Side-chain substitutions in a minibinder against a Chryseobacterium protein

A methionine lies at the heart of this site, its flexible, nonpolar side chain offered from a helix among leucines and charged residues. It belongs to the target, an Immunity protein 30 domain-containing protein from Chryseobacterium. All structures and binding changes described here are computational predictions, not experimental observations.

Target sequence: MKDEILQIKNYIDEIDVHGSSENFEYDFCPFLQNILDNYTAKQHDDFVKEIFNSEDQHLYFIARFLDFTDYDMKGKYESSYVFCECFSKINGVEYLKCLYINLELHLMQKKCFKEGLTLSLDDIVNNLYLLINHLRDKNSIDRCLEIIENLKN

Starting binder, 91 residues: GPTREEIERAAKAILEANADSSRIIAKYLKLLADNTPDLPEGTRALIQKFIQAVKAGEPVSIFSKEEIATLGEILVLGQRLGSEFVRARFH

That methionine, target Met108, meets binder Leu31 from helix 2 and Phe85 and Val86 from helix 4. Elsewhere, binder Arg23 and Lys27 form salt bridges with target Asp67. Every substitution below is in the binder, and each variant is built from and compared with the working design, the best one so far.

1. What happens with I24E in helix 2 and R89M in helix 4? Prediction: Predicted affinity decreases sharply, and no reliable pose emerges. Binder Ile24 had rested against target Ile101 and Asn102, while Arg89 hydrogen-bonded to the target backbone at Met108 and Gln109. Glutamate brings charge to a partly nonpolar spot, and a methionine side chain cannot donate those bonds. Either could be responsible.

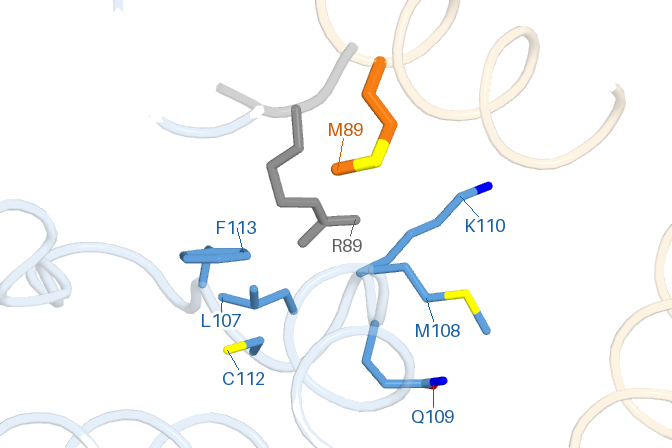
R89M is overlaid on the earlier pose, with the old side chain gray, the new one orange and target residues, including Met108, Gln109 and Phe113, blue. Throughout, dashed lines are the polar contacts of just the one model drawn; a bond that most other predictions lack is treated as absent in the text.

2. How do Y28I and L31M in helix 2 fare alongside R87Q in helix 4? Prediction: The calculation strongly disfavors this variant and cannot place it with confidence. Binder Tyr28 had hydrogen-bonded to target Glu104 and Arg143 while lying against Leu105, and isoleucine has neither its reach nor its hydroxyl. Binder Leu31 and Arg87 had touched target Met108 and Asn150, respectively, so their replacement may also contribute.

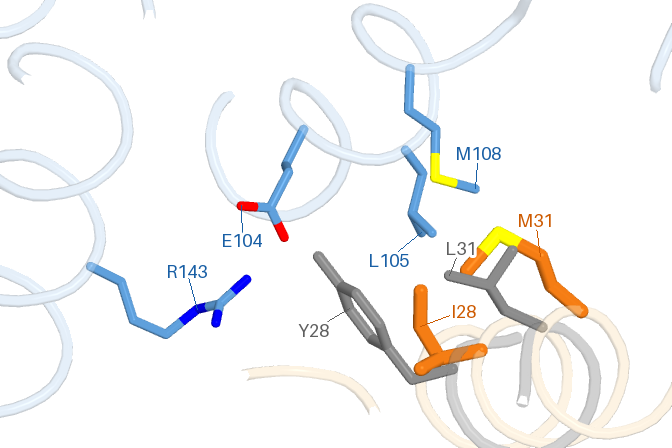
Y28I and L31M are overlaid on the earlier pose beside target Glu104, Leu105, Met108 and Arg143.

3. What follows from Y28K together with H91N at the binder's C-terminus? Prediction: The variant is expected to be a much weaker binder, with no dependable pose. Lysine could pair with target Glu104, but it lacks the ring and may repel target Arg143. Binder His91 had contacted target Asn150, Lys152 and Asn153, which a smaller asparagine may cover less well.

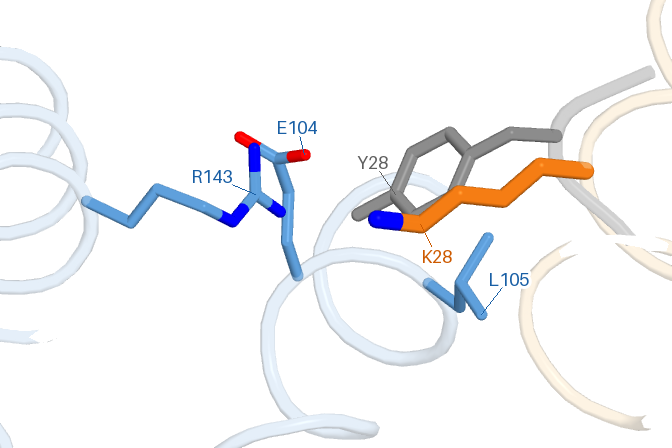
Y28K is superimposed on the earlier pose near target Glu104, Leu105 and Arg143.

4. What if H91N is paired with I24A? Prediction: The pair is predicted to destabilize the complex greatly, leaving its geometry uncertain. Alanine removes most of the surface that met target Ile101 and Asn102. Asparagine may disturb the hydrogen bond from binder His91 to the backbone of target Lys152. This variant cannot separate the two effects.

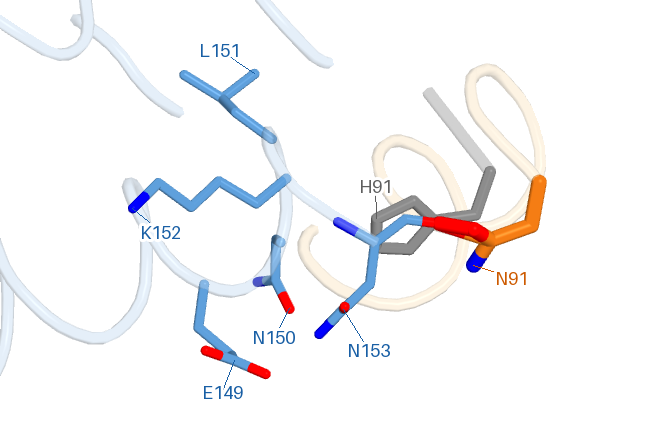
H91N is shown with target residues Glu149 through Asn153.

5. How does the binder respond to Q79M and S83R in helix 4, plus H91R? Prediction: Predicted affinity decreases steeply, and the binder finds no clear placement. Binder Ser83 had hydrogen-bonded to target Glu146 and Asn150, whereas Gln79 only grazed target Glu104 and Arg143. Arginine may be too large for the serine's place, although the longer terminal side chain could also fit poorly near target Lys152.

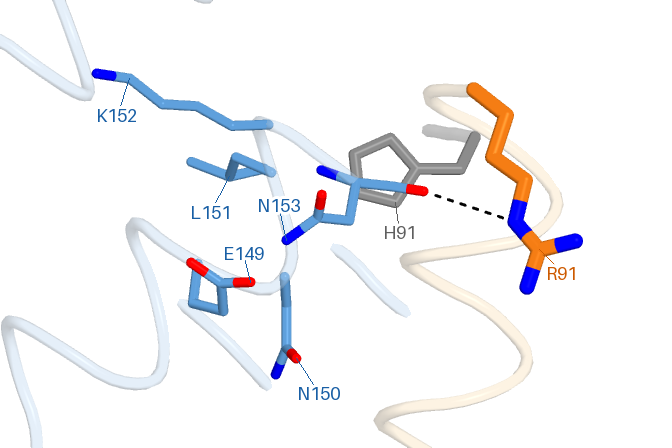
H91R appears beside target Asn150, Lys152 and Asn153.

6. What does R89A do alone? Prediction: Predicted affinity increases, and this variant becomes the working design. Alanine gives up arginine's hydrogen bonds to the target backbone and only brushes target Leu107, Met108, Lys110 and Lys111. Meanwhile, binder Gln79 settles against target Arg143, and binder Phe90 gains contact with target Lys110. Holding a long, flexible side chain here may have cost more than its bonds returned.

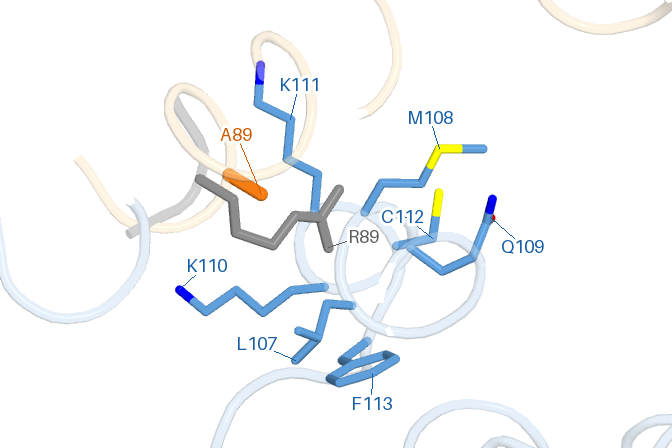
R89A is shown with target residues Leu107 through Phe113.

7. What does S83R do alone? Prediction: It is strongly disfavored by the calculation, which yields no trustworthy pose. Serine had hydrogen-bonded to target Glu146 and Asn150, and its backbone also bonded to Asn150. Such a close approach probably leaves no room for arginine, however attractive a charge pair with the glutamate might seem.

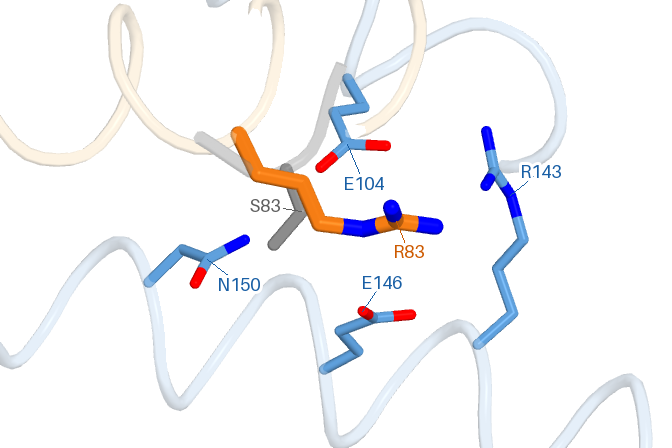
S83R is drawn among target Glu104, Arg143, Glu146 and Asn150.

8. How does Q79E affect the complex? Prediction: It is predicted to destabilize the complex severely, and the binding geometry becomes unclear. Glutamine had leaned on target Arg143, so the similarly shaped glutamate might have formed a salt bridge. However, target Glu104 is also nearby. Repulsion from it, or the cost of stripping water from a carboxylate, could outweigh that attraction.

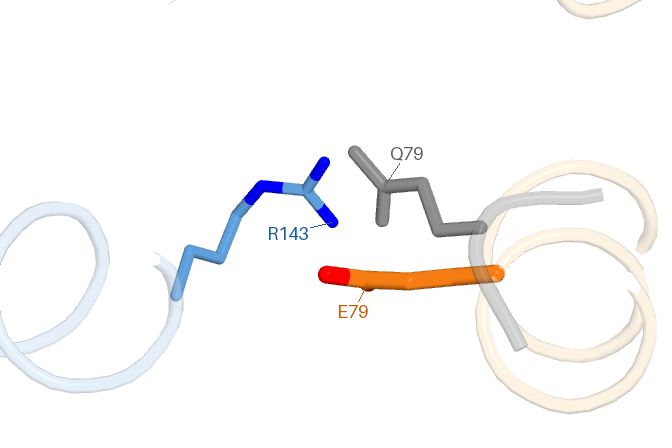
Q79E is overlaid on the earlier pose next to target Arg143.

9. What comes of R9D in helix 1 with A88V and A89G in helix 4? Prediction: A much weaker binder is expected, without a settled pose. Binder Arg9 had touched target Asn139, Ala88 had no lasting contact, and Ala89 made only light ones. Valine and glycine both suit helices less well than alanine, so the end of helix 4 may fray. The charge reversal could matter too.

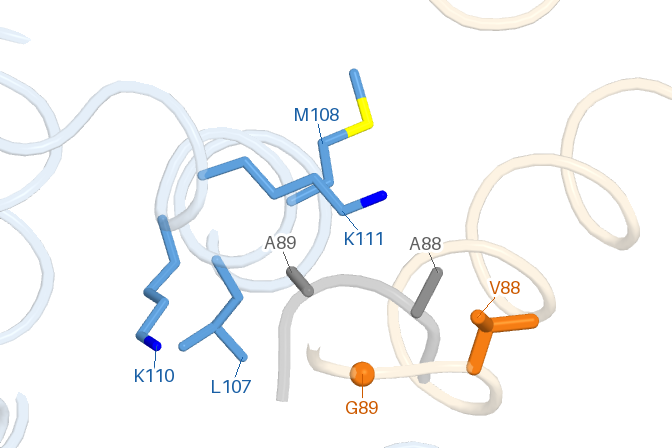
A89G and A88V are superimposed on the earlier pose near target Leu107, Met108, Lys110 and Lys111.

10. What is the effect of F90Q at the end of helix 4? Prediction: Predicted affinity decreases greatly, and no convincing pose remains. The phenylalanine ring had nestled among target Leu107, Leu119, Leu121 and Leu151, alongside Lys110. A polar amide probably fills this greasy patch poorly and finds few partners to replace the water it sheds.

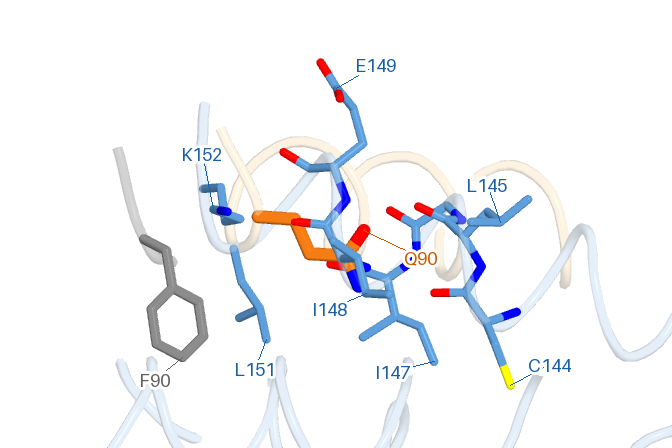
F90Q is overlaid on the earlier pose with target Cys144 through Glu149, Leu151 and Lys152.

11. How does I24A fare when combined with A89N? Prediction: The calculation favors the pair, and both enter the working design. Binder Asn89 hydrogen-bonds to the target backbone at Leu107 and Met108 and rests against Lys110, suggesting that a short amide suits this spot. Binder Ala24 only skims target Ile101, Asn102 and Leu105, but neighboring Arg23 gains a hydrogen bond to the backbone of target Asp67. Neither substitution can be credited separately, though I24A is evidently tolerated here.

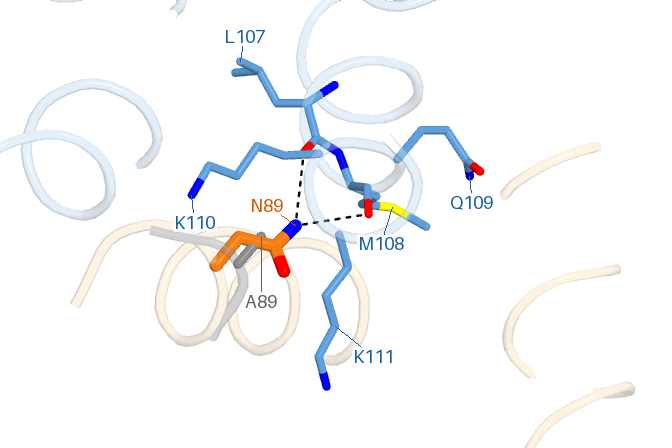
A89N is shown with target residues Leu107 through Lys111.

12. What do R9Y and Y28F do together? Prediction: They are predicted to destabilize the complex greatly, with no well-defined pose. Phenylalanine keeps the ring that met target Leu105 but lacks the hydroxyl for bonding to target Glu104 and Arg143. Because binder Arg9 only grazed target Asn139, the missing hydroxyl is the likelier cause, although it is not tested alone.

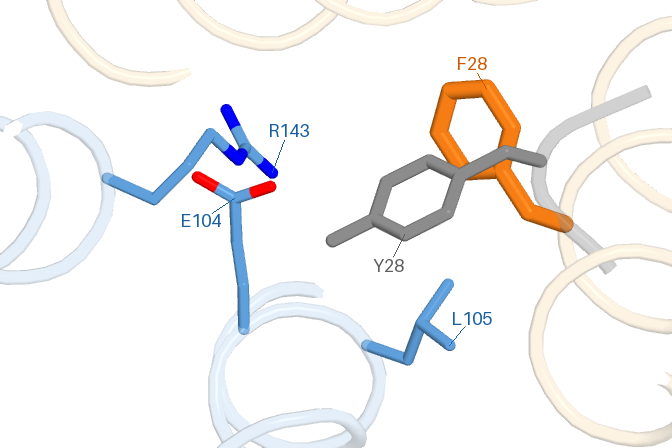
Y28F is placed on the earlier pose beside target Glu104, Leu105 and Arg143.

13. What results from A24V, N89A and H91N? Prediction: This variant is expected to be a far weaker binder, and its placement is uncertain. Valine adds bulk near target Ile101, and alanine forfeits asparagine's bonds to the target backbone. Binder His91 had bonded to the backbone of target Asn150 and Lys152. Since variant 6 accommodates both Ala89 and the larger Ile24, suspicion falls on H91N.

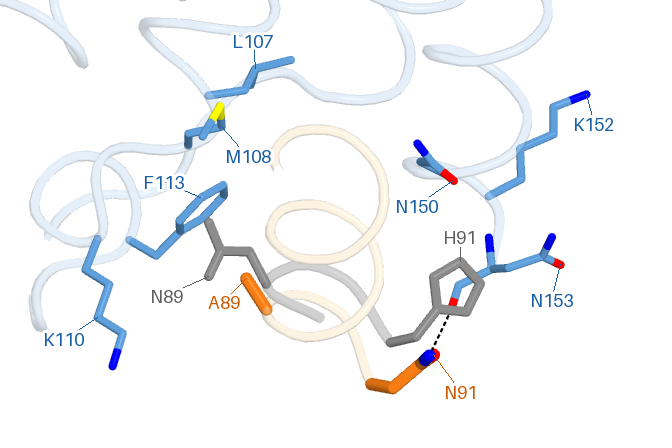
H91N and N89A appear with target residues including Leu107, Met108, Asn150 and Lys152.

14. How do R23L in helix 2, Q79M and N89S change the design? Prediction: The calculation heavily disfavors them and gives no secure pose. Leucine cannot reproduce the salt bridge from binder Arg23 to target Asp67. Methionine removes a polar group beside target Arg143, and serine may be too short to reach the target backbone at Leu107 and Met108. Any of these could contribute.

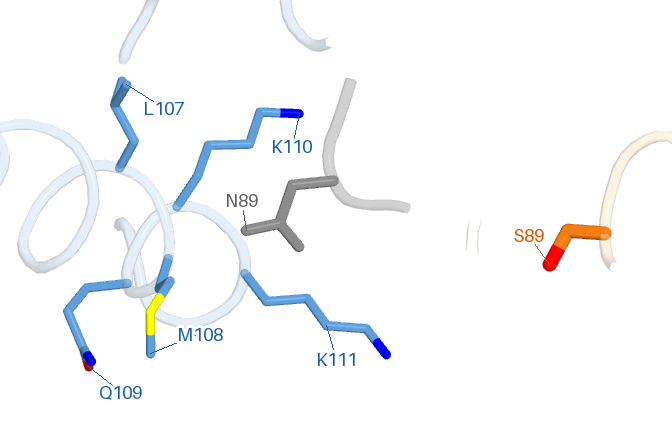
N89S is overlaid on the earlier pose with target residues Leu107 through Lys111.

15. What happens when R9Y joins S21M and A24H in helix 2? Prediction: Predicted affinity decreases sharply. Where the old side chains made only glancing contact, Tyr9 hydrogen-bonds to target Asp137, Met21 lies against target Ile101, and His24 hydrogen-bonds to target Asp67 and Asn102. These gains do not explain the result, a reminder that added contacts need not improve a design.

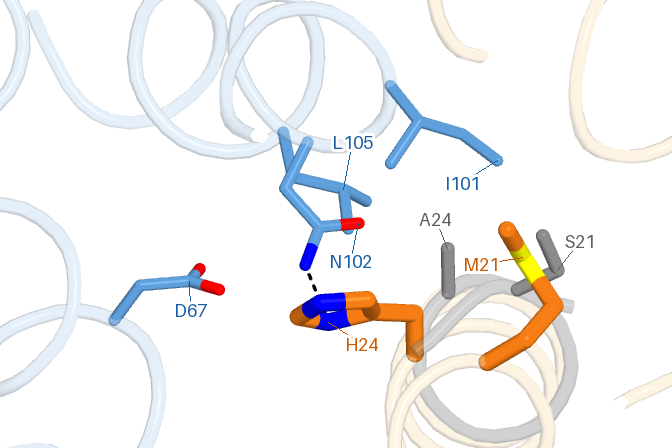
A24H and S21M are shown with target Asp67, Ile101, Asn102 and Leu105.

16. What follows from S21E in helix 2, Q52D in helix 3 and I74A in helix 4? Prediction: The combination is predicted to stabilize the complex and becomes the working design. Binder Glu21 brushes target Ile101 just as serine did, and binder positions 52 and 74 make no persistent contact before or after. A salt bridge between binder Lys27 and target Asp70 is even lost, so the contacts leave the gain unexplained.

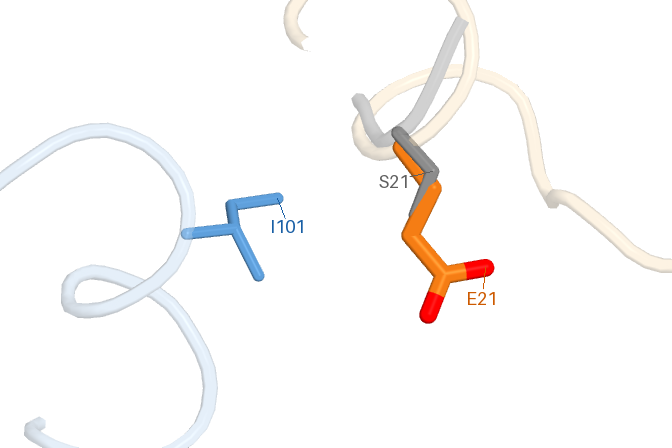
S21E is drawn next to target Ile101.

17. What is the effect of Q79Y with N89D? Prediction: The variant is expected to be a weaker binder, so the working design stands. Tyrosine keeps contact with target Arg143, and binder Val86 now also touches target Glu104. Binder Asp89 makes a backbone hydrogen bond to target Lys110 but loses asparagine's bonds to the target backbone at Leu107 and Met108. A carboxylate cannot donate to backbone carbonyls, which may explain the decline, though tyrosine could share in it.

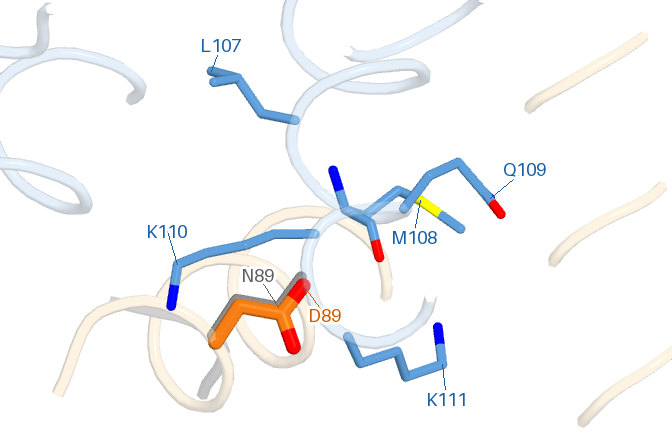
N89D is shown with target residues Leu107 through Lys111.

The best design overall is variant 16, which differs from the start by S21E, I24A, Q52D, I74A and R89N. Its predicted affinity is far higher than the starting binder's, and its interface is modelled with confidence.

Final sequence: GPTREEIERAAKAILEANADESRAIAKYLKLLADNTPDLPEGTRALIQKFIDAVKAGEPVSIFSKEEIATLGEALVLGQRLGSEFVRANFH

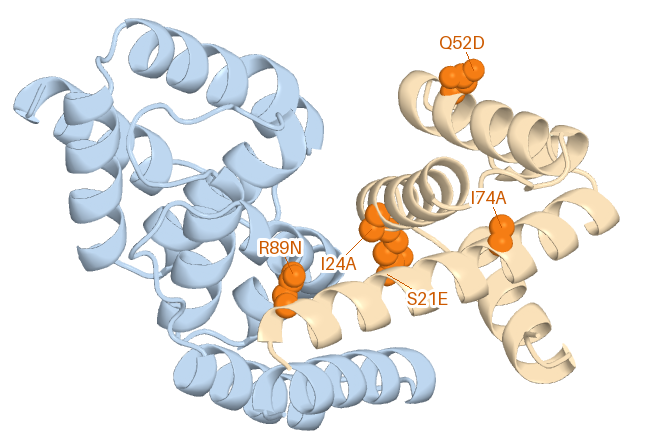
The whole final complex has the target in pale blue, the binder in pale orange and the side chains that differ from the start as orange spheres.

Against this target, the predictions favor a nonpolar center bordered by well-fitted polar groups. Binder Leu31, Phe85 and Val86 cover target Met108, and binder Arg23 and Lys27 supply positive charge for target Asp67. Single substitutions give the clearest support for a large hydrophobic side chain at binder position 90, a small hydrogen-bonding one at 83, and neutral glutamine over glutamate at 79.

Combined substitutions suggest, less firmly, keeping the binder's tyrosine at 28 and histidine at 91, with a small residue at 24 and an asparagine at 89 to bond to the target backbone. The predictions argue against bulk at 83, a polar side chain facing the leucine patch, helix-weakening residues near the end of helix 4, and charges added merely because an opposite charge lies nearby.